# Mutations in a nanobody against a cyanobacterial PIN domain protein

The chemical problem at this site was how to cover a largely hydrophobic, helical surface while accommodating the charged and polar groups around it. Burying nonpolar side chains is generally favorable, but a polar group that loses its water needs a partner in return. The target was a PIN domain-containing protein from Cyanophyceae, and the binder was a nanobody (VHH). All structures and outcomes were computed rather than measured, with each effect judged by comparing predicted interfaces.

Target sequence: MIAKLKRLCLDTNVYIIGIQDINSPEAEILRAIGYFDNSTATVTAEIVLSDEIIDQVRRVGKYLWNKDQAGFAIGLIWSHLNFHYVNYSLEWKQELEKIIIDDQIPNEDIEIYLTAKLGESDYFISSNRELIKAIATFKCLTPLEFIDQFLA

Starting nanobody: QVQLVETGGGLVQPGGSLRLSCTASGFTVSDSIMNWVRQAPGKGLEWLSGIAAKRGFTYYADSVKGRFTISRDNAKNTLYLQMNSLQPDDTAVYFCARLSGGGLFNPFSYWGQGTQVTVSS

Predicted structure:
């Protein structure tokens, strides 16, 4: 009955908050996709990733925790998640240039948006209301909305 | 009730080895992300290593990589830290910690009492 999810892209803060606070809605999503334990995953969608998402998680993790703990958190992404990786390509470069010229997406969010777009994400999960409002081409949900729609 | 008990600490000469054990009760070690941390005298907590649930992906802090090995024995519900090439700077109280309601790296969720390791020339 629940709509099929093929690909799901998570904003960087879903990882950070979910890792930091196991009682958060973000942590519930991370549990559901198998981040903490892949044998308990209830969501089988591919998780869309790119160098930028990984780099943002690493940078914020180094700040909040330390370099080594950030490395472990990244290792769990590689080890536990079923993912679709969006690589730097000619298409990426061309799309990046278009988005910069259009100036509709905040600069700090452009590569996250591009990851979700080029990864052909069914949903992008974020609490960033300005980014969500700027996205017209695929569905965006807050963490609580995703939980209500797919995990309830 | 969740409990973690560390054992295996002691006095060792520089270059020596020890294996620490962390016996768990009230939960299954292989179902949890488990960590080793230490606290040297007068210092803050230092995260050393983690092991993922089930498949057991492992990761190490640079300070111990190549010298320490995290592992577990699921039949005994026990986590291990094999420590080789010990140096005086490794002197600390060592704790195992379980991921729980406090977050992946919040060591106050579930801890053992700690075991003292002293490396003295």
């Amino acid at each position: 009955m629940i709509a099929k999810l093929k690909r799901l892209c998570l904003d960087t803060n879903v990882y950070i908050i979910g890792i930091q606070d196991i009682n958060s809605p973000e942590a519930e999503i991370l549990r559901a996709i198998g981040y903490f334990d892949n044998s308990t995953a209830t969501v089988t969608a591919e998780i869309v990733l790119s160098d930028e998402i990984i780099d943002q998680v690493r940078r914020v993790g180094k700040y909040l925790w330390n370099k080594d703990q950030a490395g472990f958190a990244i290792g769990l992404i590689w080890s536990h998640l079923n993912f679709h990786y969006v690589n730097y390509s000619l298409e990426w470069k061309q799309e990046l240039e278009k988005i910069i010229i259009d100036d509709q997406i905040p600069n700090e969010d452009i590569e996250i948006y591009l990851t979700a777009k080029l990864g052909e994400s069914d949903y992008f999960i974020s609490s960033n209301r300005e980014l969500i409002k700027a996205i017209a081409t695929f569905k965006c949900l807050t963490p609580l909305e995703f939980i209500d729609q797919f995990l309830a | 009730q969740v409990q973690l008990v560390e054992t295996g600490g002691g006095l060792v000469q520089p270059g020596g080895s020890l294996r620490l054990s962390c016996t768990a009760s009230g939960f299954t070690v292989s179902d949890s992300i488990m960590n080793w941390v230490r606290q040297a005298p007068g210092k803050g907590l230092e995260w050393l290593s983690g092991i993922a649930a089930k498949r057991g992906f492992t990761y190490y802090a640079d300070s111990v990589k190549g010298r320490f090995t995290i592992s577990r024995d699921n039949a005994k519900n026990t986590l291990y830290l094999q420590m080789n090439s010990l140096q005086p700077d490794d002197t600390a109280v060592y704790f195992c910690a379980r991921l729980s309601g406090g977050g992946l790296f919040n060591p106050f969720s579930y801890w053992g009492q700690g075991t003292q390791v002293t490396v003295s020339s």

Residues are numbered sequentially along each chain, not by an antibody convention. In the starting model, the nanobody's three binding loops (CDR1, CDR2 and CDR3) and part of its framework met a helical stretch of the target that included Asp68, Phe72, Leu76 and His80. They also reached the target's Ile19 and a loop carrying Phe36 and Ser39. Each variant was made from, and compared with, the best design up to that point, called the reference.

1. Leu99 to Asn changed a CDR3 residue that had no consistent contact with the target. The variant was predicted to bind more tightly and became the reference. Asn99 only grazed target Phe36, but elsewhere the binder's Ile33 came to rest against target His80, and the backbone of its Gly101 formed a hydrogen bond to target Arg31. The benefit was probably indirect, with a smaller, polar side chain letting the loop settle differently.

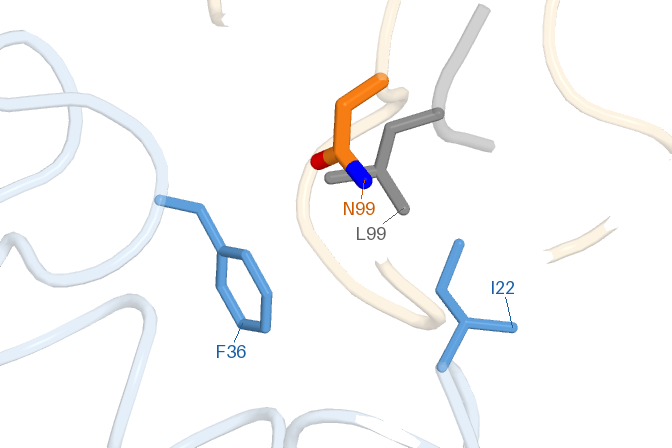
Leu99 to Asn, with the old side chain in gray, the new one in orange, and target residues Ile22 and Phe36 in blue. The close-ups each come from a single predicted structure, whose polar contacts are dashed; some don't hold up in repeat predictions, and the text doesn't count them.

2. Asp31 to Met removed a negative charge from CDR1, at a position that lightly touched target Asp37. Predicted binding was greatly reduced, and the mutation was dropped. The variant could not be placed on the target with confidence, so there were no new contacts to interpret. The faint original contact did not explain so large a loss.

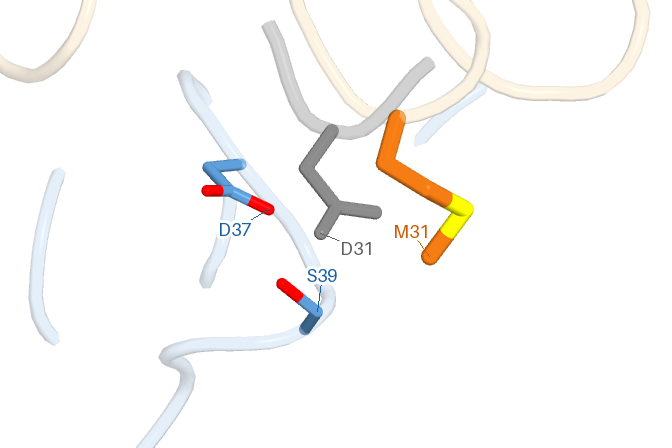
Asp31 to Met, shown with target Asp37 and Ser39.

3. Gly102 to Asn added a side chain in CDR3, where the glycine had skimmed the target's Gly18, Ile19, Ile22, Arg31 and Phe36. The mutation was predicted to destabilize the complex severely, so Gly102 stayed. No reliable binding pose emerged. With so many target residues close by, there may have been no room for a side chain, or the loop may have needed a backbone conformation that glycine adopts most easily.

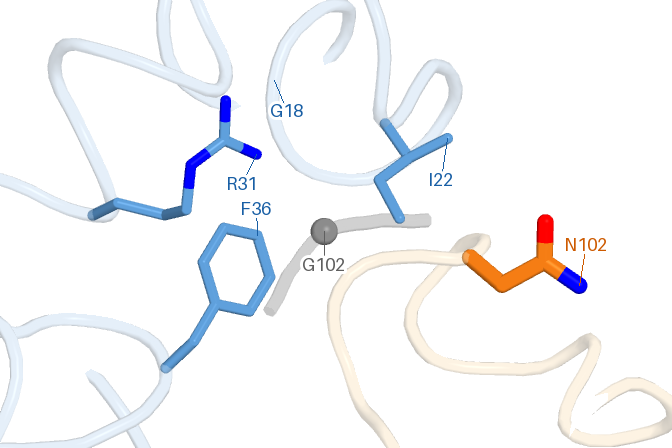
Gly102 to Asn, with the variant laid onto the reference pose beside target Gly18, Ile22, Arg31 and Phe36.

4. Tyr59 to Leu replaced a CDR2 aromatic ring that lay against target Asp68, Gly71 and Phe72. This variant was predicted to bind far more weakly and was set aside. Its position on the target was too uncertain to assign contacts. A glycine leaves a flat patch on a helix, and a planar ring plausibly covered the patch at target Gly71 better than a shorter, branched leucine could.

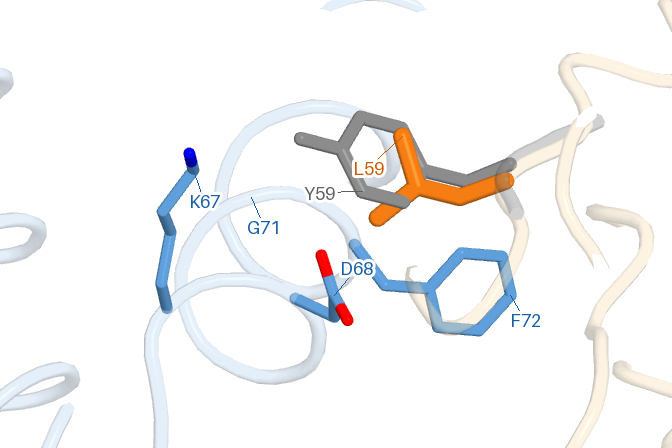
Tyr59 to Leu, shown with target Lys67, Asp68, Gly71 and Phe72.

5. Pro107 to Phe altered a CDR3 position with no lasting target contact. Predicted binding was greatly improved, and the mutation joined Asn99 in the reference. The new ring merely brushed target Gln69, and the binder's Ile33 lost its packing against target His80, so the contacts did not account for the gain. Removing proline's backbone restriction may have freed CDR3 to take a more suitable shape, or the phenyl ring may have supported the loop from within the nanobody.

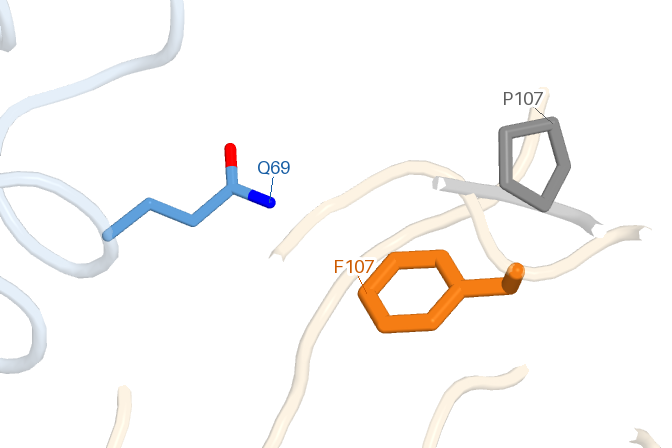
Pro107 to Phe, shown with target Gln69.

6. Asn35 to Ile exchanged a polar CDR1 residue, in marginal contact with target Phe72, for a hydrophobic one. The mutation was predicted to stabilize the complex and was carried forward with Asn99 and Phe107. Ile35 itself made no persistent target contact. Relative to the previous reference, however, the binder's Ile33, Lys54 and Phe57 gained packing against target His80, Ser39 and Leu76, respectively. The isoleucine may have improved the nanobody's internal packing and so adjusted how these residues were presented.

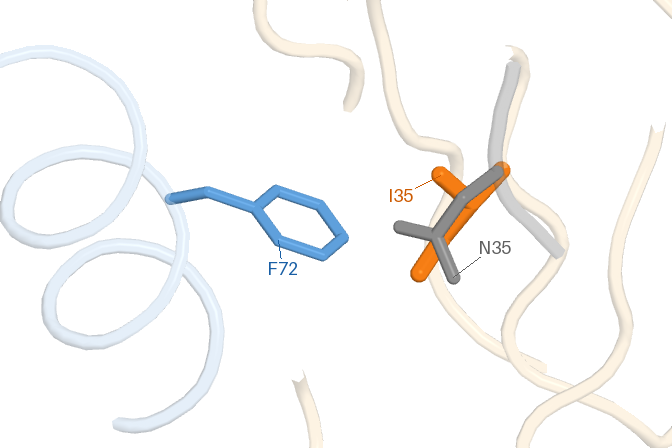
Asn35 to Ile, shown with target Phe72.

7. Asn99 to Tyr put a large aromatic residue where the asparagine had just reached target Phe36. Predicted binding was reduced, and Asn99 was retained. The tyrosine did pack against Phe36, the binder's Gly102 and Gly103 gained main-chain hydrogen bonds with target Ile19 and Gln20, and its Leu104 met target Gln69. In exchange, the binder lost the Gly101 hydrogen bond to target Arg31 and the packing of Lys54 and Phe57 against target Ser39 and Leu76. Asparagine had now outperformed both leucine and tyrosine, suggesting that bulk here displaced contacts worth more than any it added.

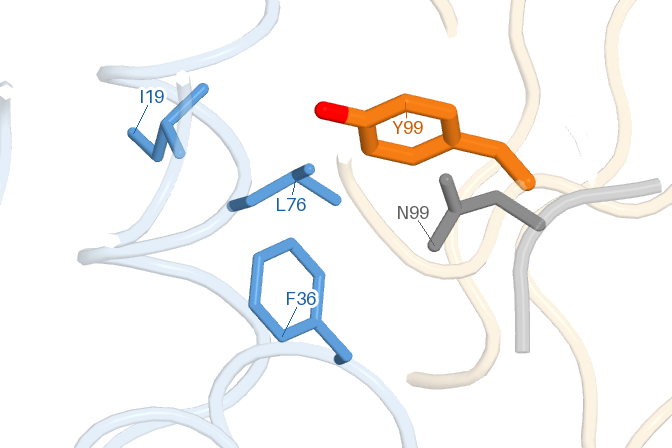
Asn99 to Tyr, shown with target Ile19, Phe36 and Leu76.

8. Leu104 to Ile moved the branch point of a CDR3 side chain nestled among target Ile19, Phe72, Ala73 and Leu76. The leucine also shared a main-chain hydrogen bond with Ile19. The variant was predicted to bind much more weakly, and the reference stood. Ile104 kept both interactions with Ile19, but lay against target Phe36 instead of Phe72, Ala73 and Leu76. Since the two isomers are similarly hydrophobic, shape was the likely cause: leucine branches farther from the backbone and apparently reached the helix better.

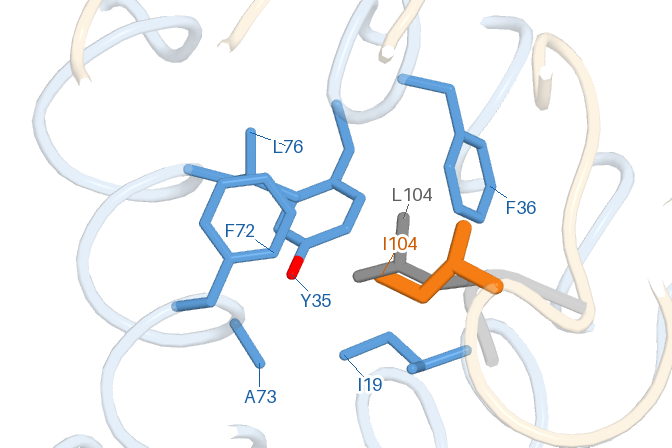
Leu104 to Ile, shown with target Ile19, Phe36, Phe72, Ala73 and Leu76.

9. Leu104 to Asn placed an amide at the same position, where leucine contacted target Ile19, Phe72, Ala73 and Leu76. Predicted binding was sharply reduced, so leucine was kept. Of this residue's contacts, only the main-chain hydrogen bond with Ile19 survived. The binder's Phe57, Gly101 and Phe105 also lost their contacts with target Leu76, Arg31 and Trp65, respectively. Asparagine branches where leucine does but is polar, so the two variants together suggested that this pocket required both leucine's shape and its nonpolar surface.

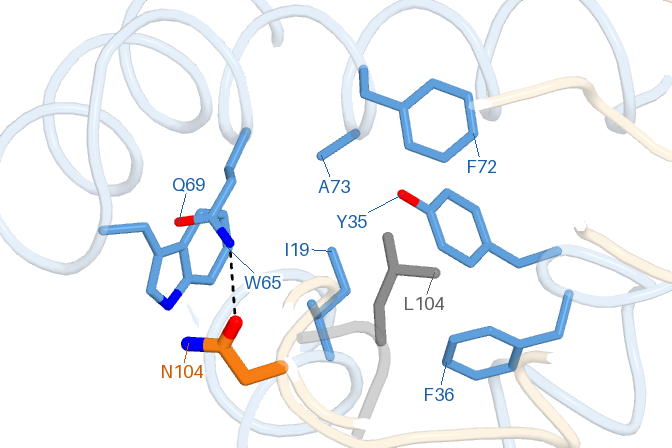
Leu104 to Asn, shown with target Ile19, Phe36, Trp65, Phe72 and Ala73.

10. Phe57 to Asp substituted a small acid for a CDR2 ring that spanned target Phe72, Gly75, Leu76 and Ser79. Predicted binding was essentially unchanged, and the reference kept Phe57. Asp57 sat against target Ser79 and hydrogen-bonded to it. The binder's Tyr59 left target Asp68 and Gly71 to pack against Gly75, forming hydrogen bonds to that residue's backbone and to Ser79, while binder Lys54 lost target Ser39. The new polar contacts appeared to compensate for the lost packing.

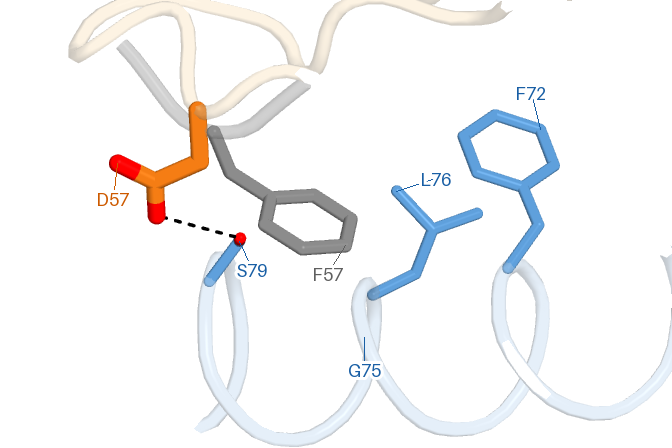
Phe57 to Asp, shown with target Phe72, Gly75, Leu76 and Ser79.

11. Gly101 to Tyr enlarged the CDR3 residue whose backbone hydrogen-bonded to target Arg31. The mutation was predicted to destabilize the complex strongly and was not kept. Tyr101 preserved the hydrogen bond and added packing against target Ile22 and Arg31, while binder Lys54 parted from target Ser39. These changes did not explain the size of the penalty, which may have come from losing glycine's conformational freedom.

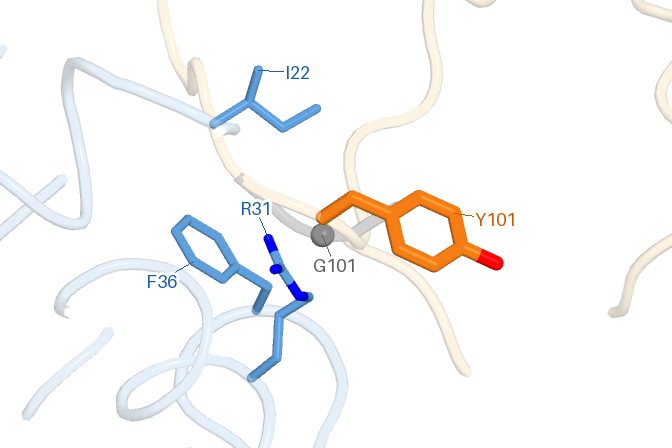
Gly101 to Tyr, shown with target Ile22, Arg31 and Phe36.

12. Phe105 to Glu introduced a charge in place of the CDR3 ring that rested on target Ile19, Trp65, Gln69 and Ala73. Predicted binding fell steeply, and Phe105 remained. The glutamate made none of that packing and had only a glancing contact with target Gln20. The binder's Leu104 traded target Phe72 for Gln69, and its Phe57 and Gly101 lost target Leu76 and Arg31. A carboxylate is costly to bury, so it probably avoided this largely nonpolar patch and unsettled the neighboring contacts.

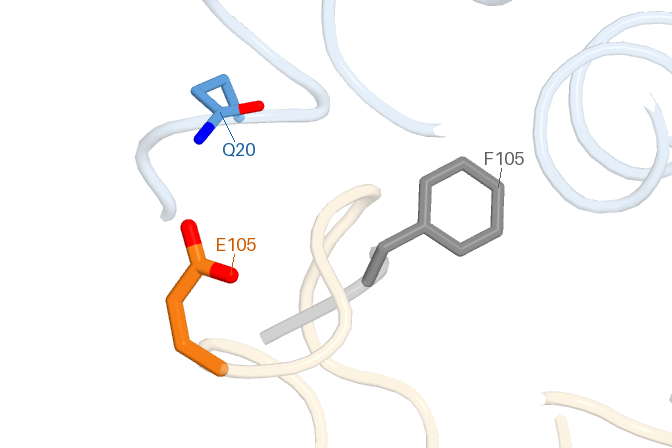
Phe105 to Glu, with the reference binder laid onto the variant's pose and target Gln20 drawn.

13. Gly102 to Phe placed a large nonpolar group where glycine had lightly contacted target Gly18, Ile19, Ile22, Arg31 and Phe36. The variant was predicted to bind far more weakly, leaving the reference as it was. The ring found target Ile22, but the binder lost the backbone hydrogen bonds of Gly101 and Leu104 to target Arg31 and Ile19, as well as the packing of Phe57 against target Leu76. Both a polar and a nonpolar replacement had now fared badly, which pointed to limited space or backbone geometry as the constraint.

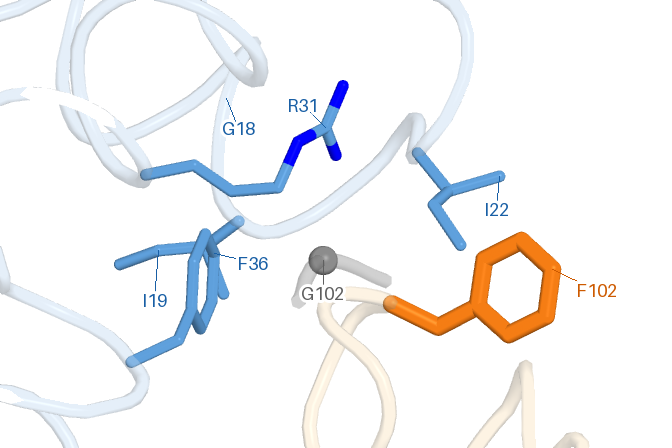
Gly102 to Phe, shown with target Gly18, Ile19, Ile22, Arg31 and Phe36.

14. Lys54 to Asn shortened and neutralized a CDR2 side chain that lay along target Ser39. Predicted binding was reduced, and the lysine stayed. Asn54 formed a hydrogen bond to target Asn38 instead, and binder Phe57 lost contact with target Leu76. A hydrogen bond at the rim competes with water and may have been worth less than lysine's reach, or its positive charge near target Asp37.

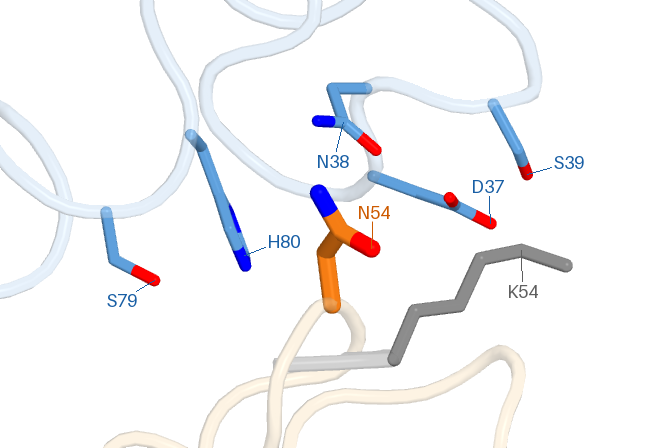
Lys54 to Asn, shown with target Asp37, Asn38, Ser39, Ser79 and His80.

15. Tyr59 to His put a smaller, more polar ring where tyrosine covered target Asp68, Gly71 and Phe72. The mutation was predicted to destabilize the complex greatly and was not adopted. His59 touched the same residues and added a hydrogen bond to the Asp68 backbone, but binder Phe57 lost target Leu76 and Ser79, and binder Lys54 lost target Ser39. Taken with the leucine variant, this suggested that tyrosine's larger aromatic side chain helped to seat the rest of CDR2.

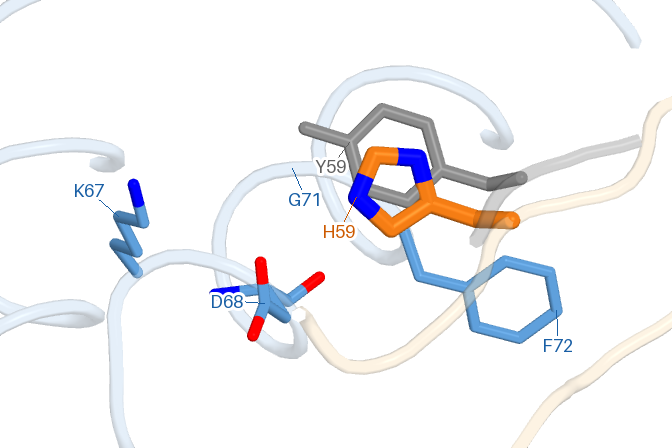
Tyr59 to His, shown with target Lys67, Asp68, Gly71 and Phe72.

The best design overall was variant 6, which combined Leu99 to Asn, Pro107 to Phe and Asn35 to Ile. It was predicted to bind far more tightly than the starting nanobody, and its interface was modelled with confidence.

Final nanobody: QVQLVETGGGLVQPGGSLRLSCTASGFTVSDSIMIWVRQAPGKGLEWLSGIAAKRGFTYYADSVKGRFTISRDNAKNTLYLQMNSLQPDDTAVYFCARNSGGGLFNFFSYWGQGTQVTVSS

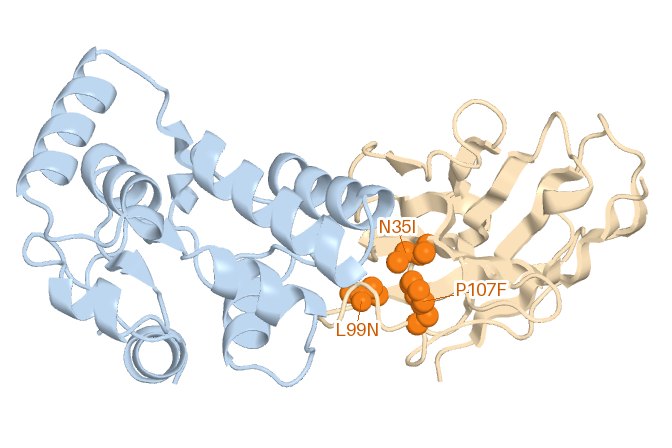
The final complex, with the target in pale blue, the binder in pale orange, and the changed side chains Ile35, Asn99 and Phe107 as orange spheres.

For this target, the predictions favored a closely fitted hydrophobic center. The binder's Leu104 and Phe105 covered target Ile19 and the surface formed by Trp65, Gln69, Phe72, Ala73 and Leu76. Leucine was preferred even over its isomer at 104, and a nonpolar ring over an acid at 105. Beside them, glycines were favored at binder positions 101 and 102, in a stretch whose backbone hydrogen-bonded to target Arg31 and Ile19.

In CDR2, the predictions favored tyrosine at 59 over target Gly71 and lysine at 54 beside target Ser39, while position 57 accepted either aromatic packing or a hydrogen-bonding aspartate. The binder's Ile33 and Trp47 also packed against target Phe72, and its Asp62 formed a salt bridge with target Lys67, although no variant tested these positions.

The predicted gains came from binder residues that scarcely met the target: a hydrophobic isoleucine at 35, a compact, polar asparagine at 99, and phenylalanine in place of proline at 107. The predictions argued against side chains at 101 or 102, polar groups at 104 or 105, smaller residues at 59, bulk at 99 and, for unclear reasons, methionine at 31. An added contact did not improve predicted binding in the variants where it came with several losses elsewhere.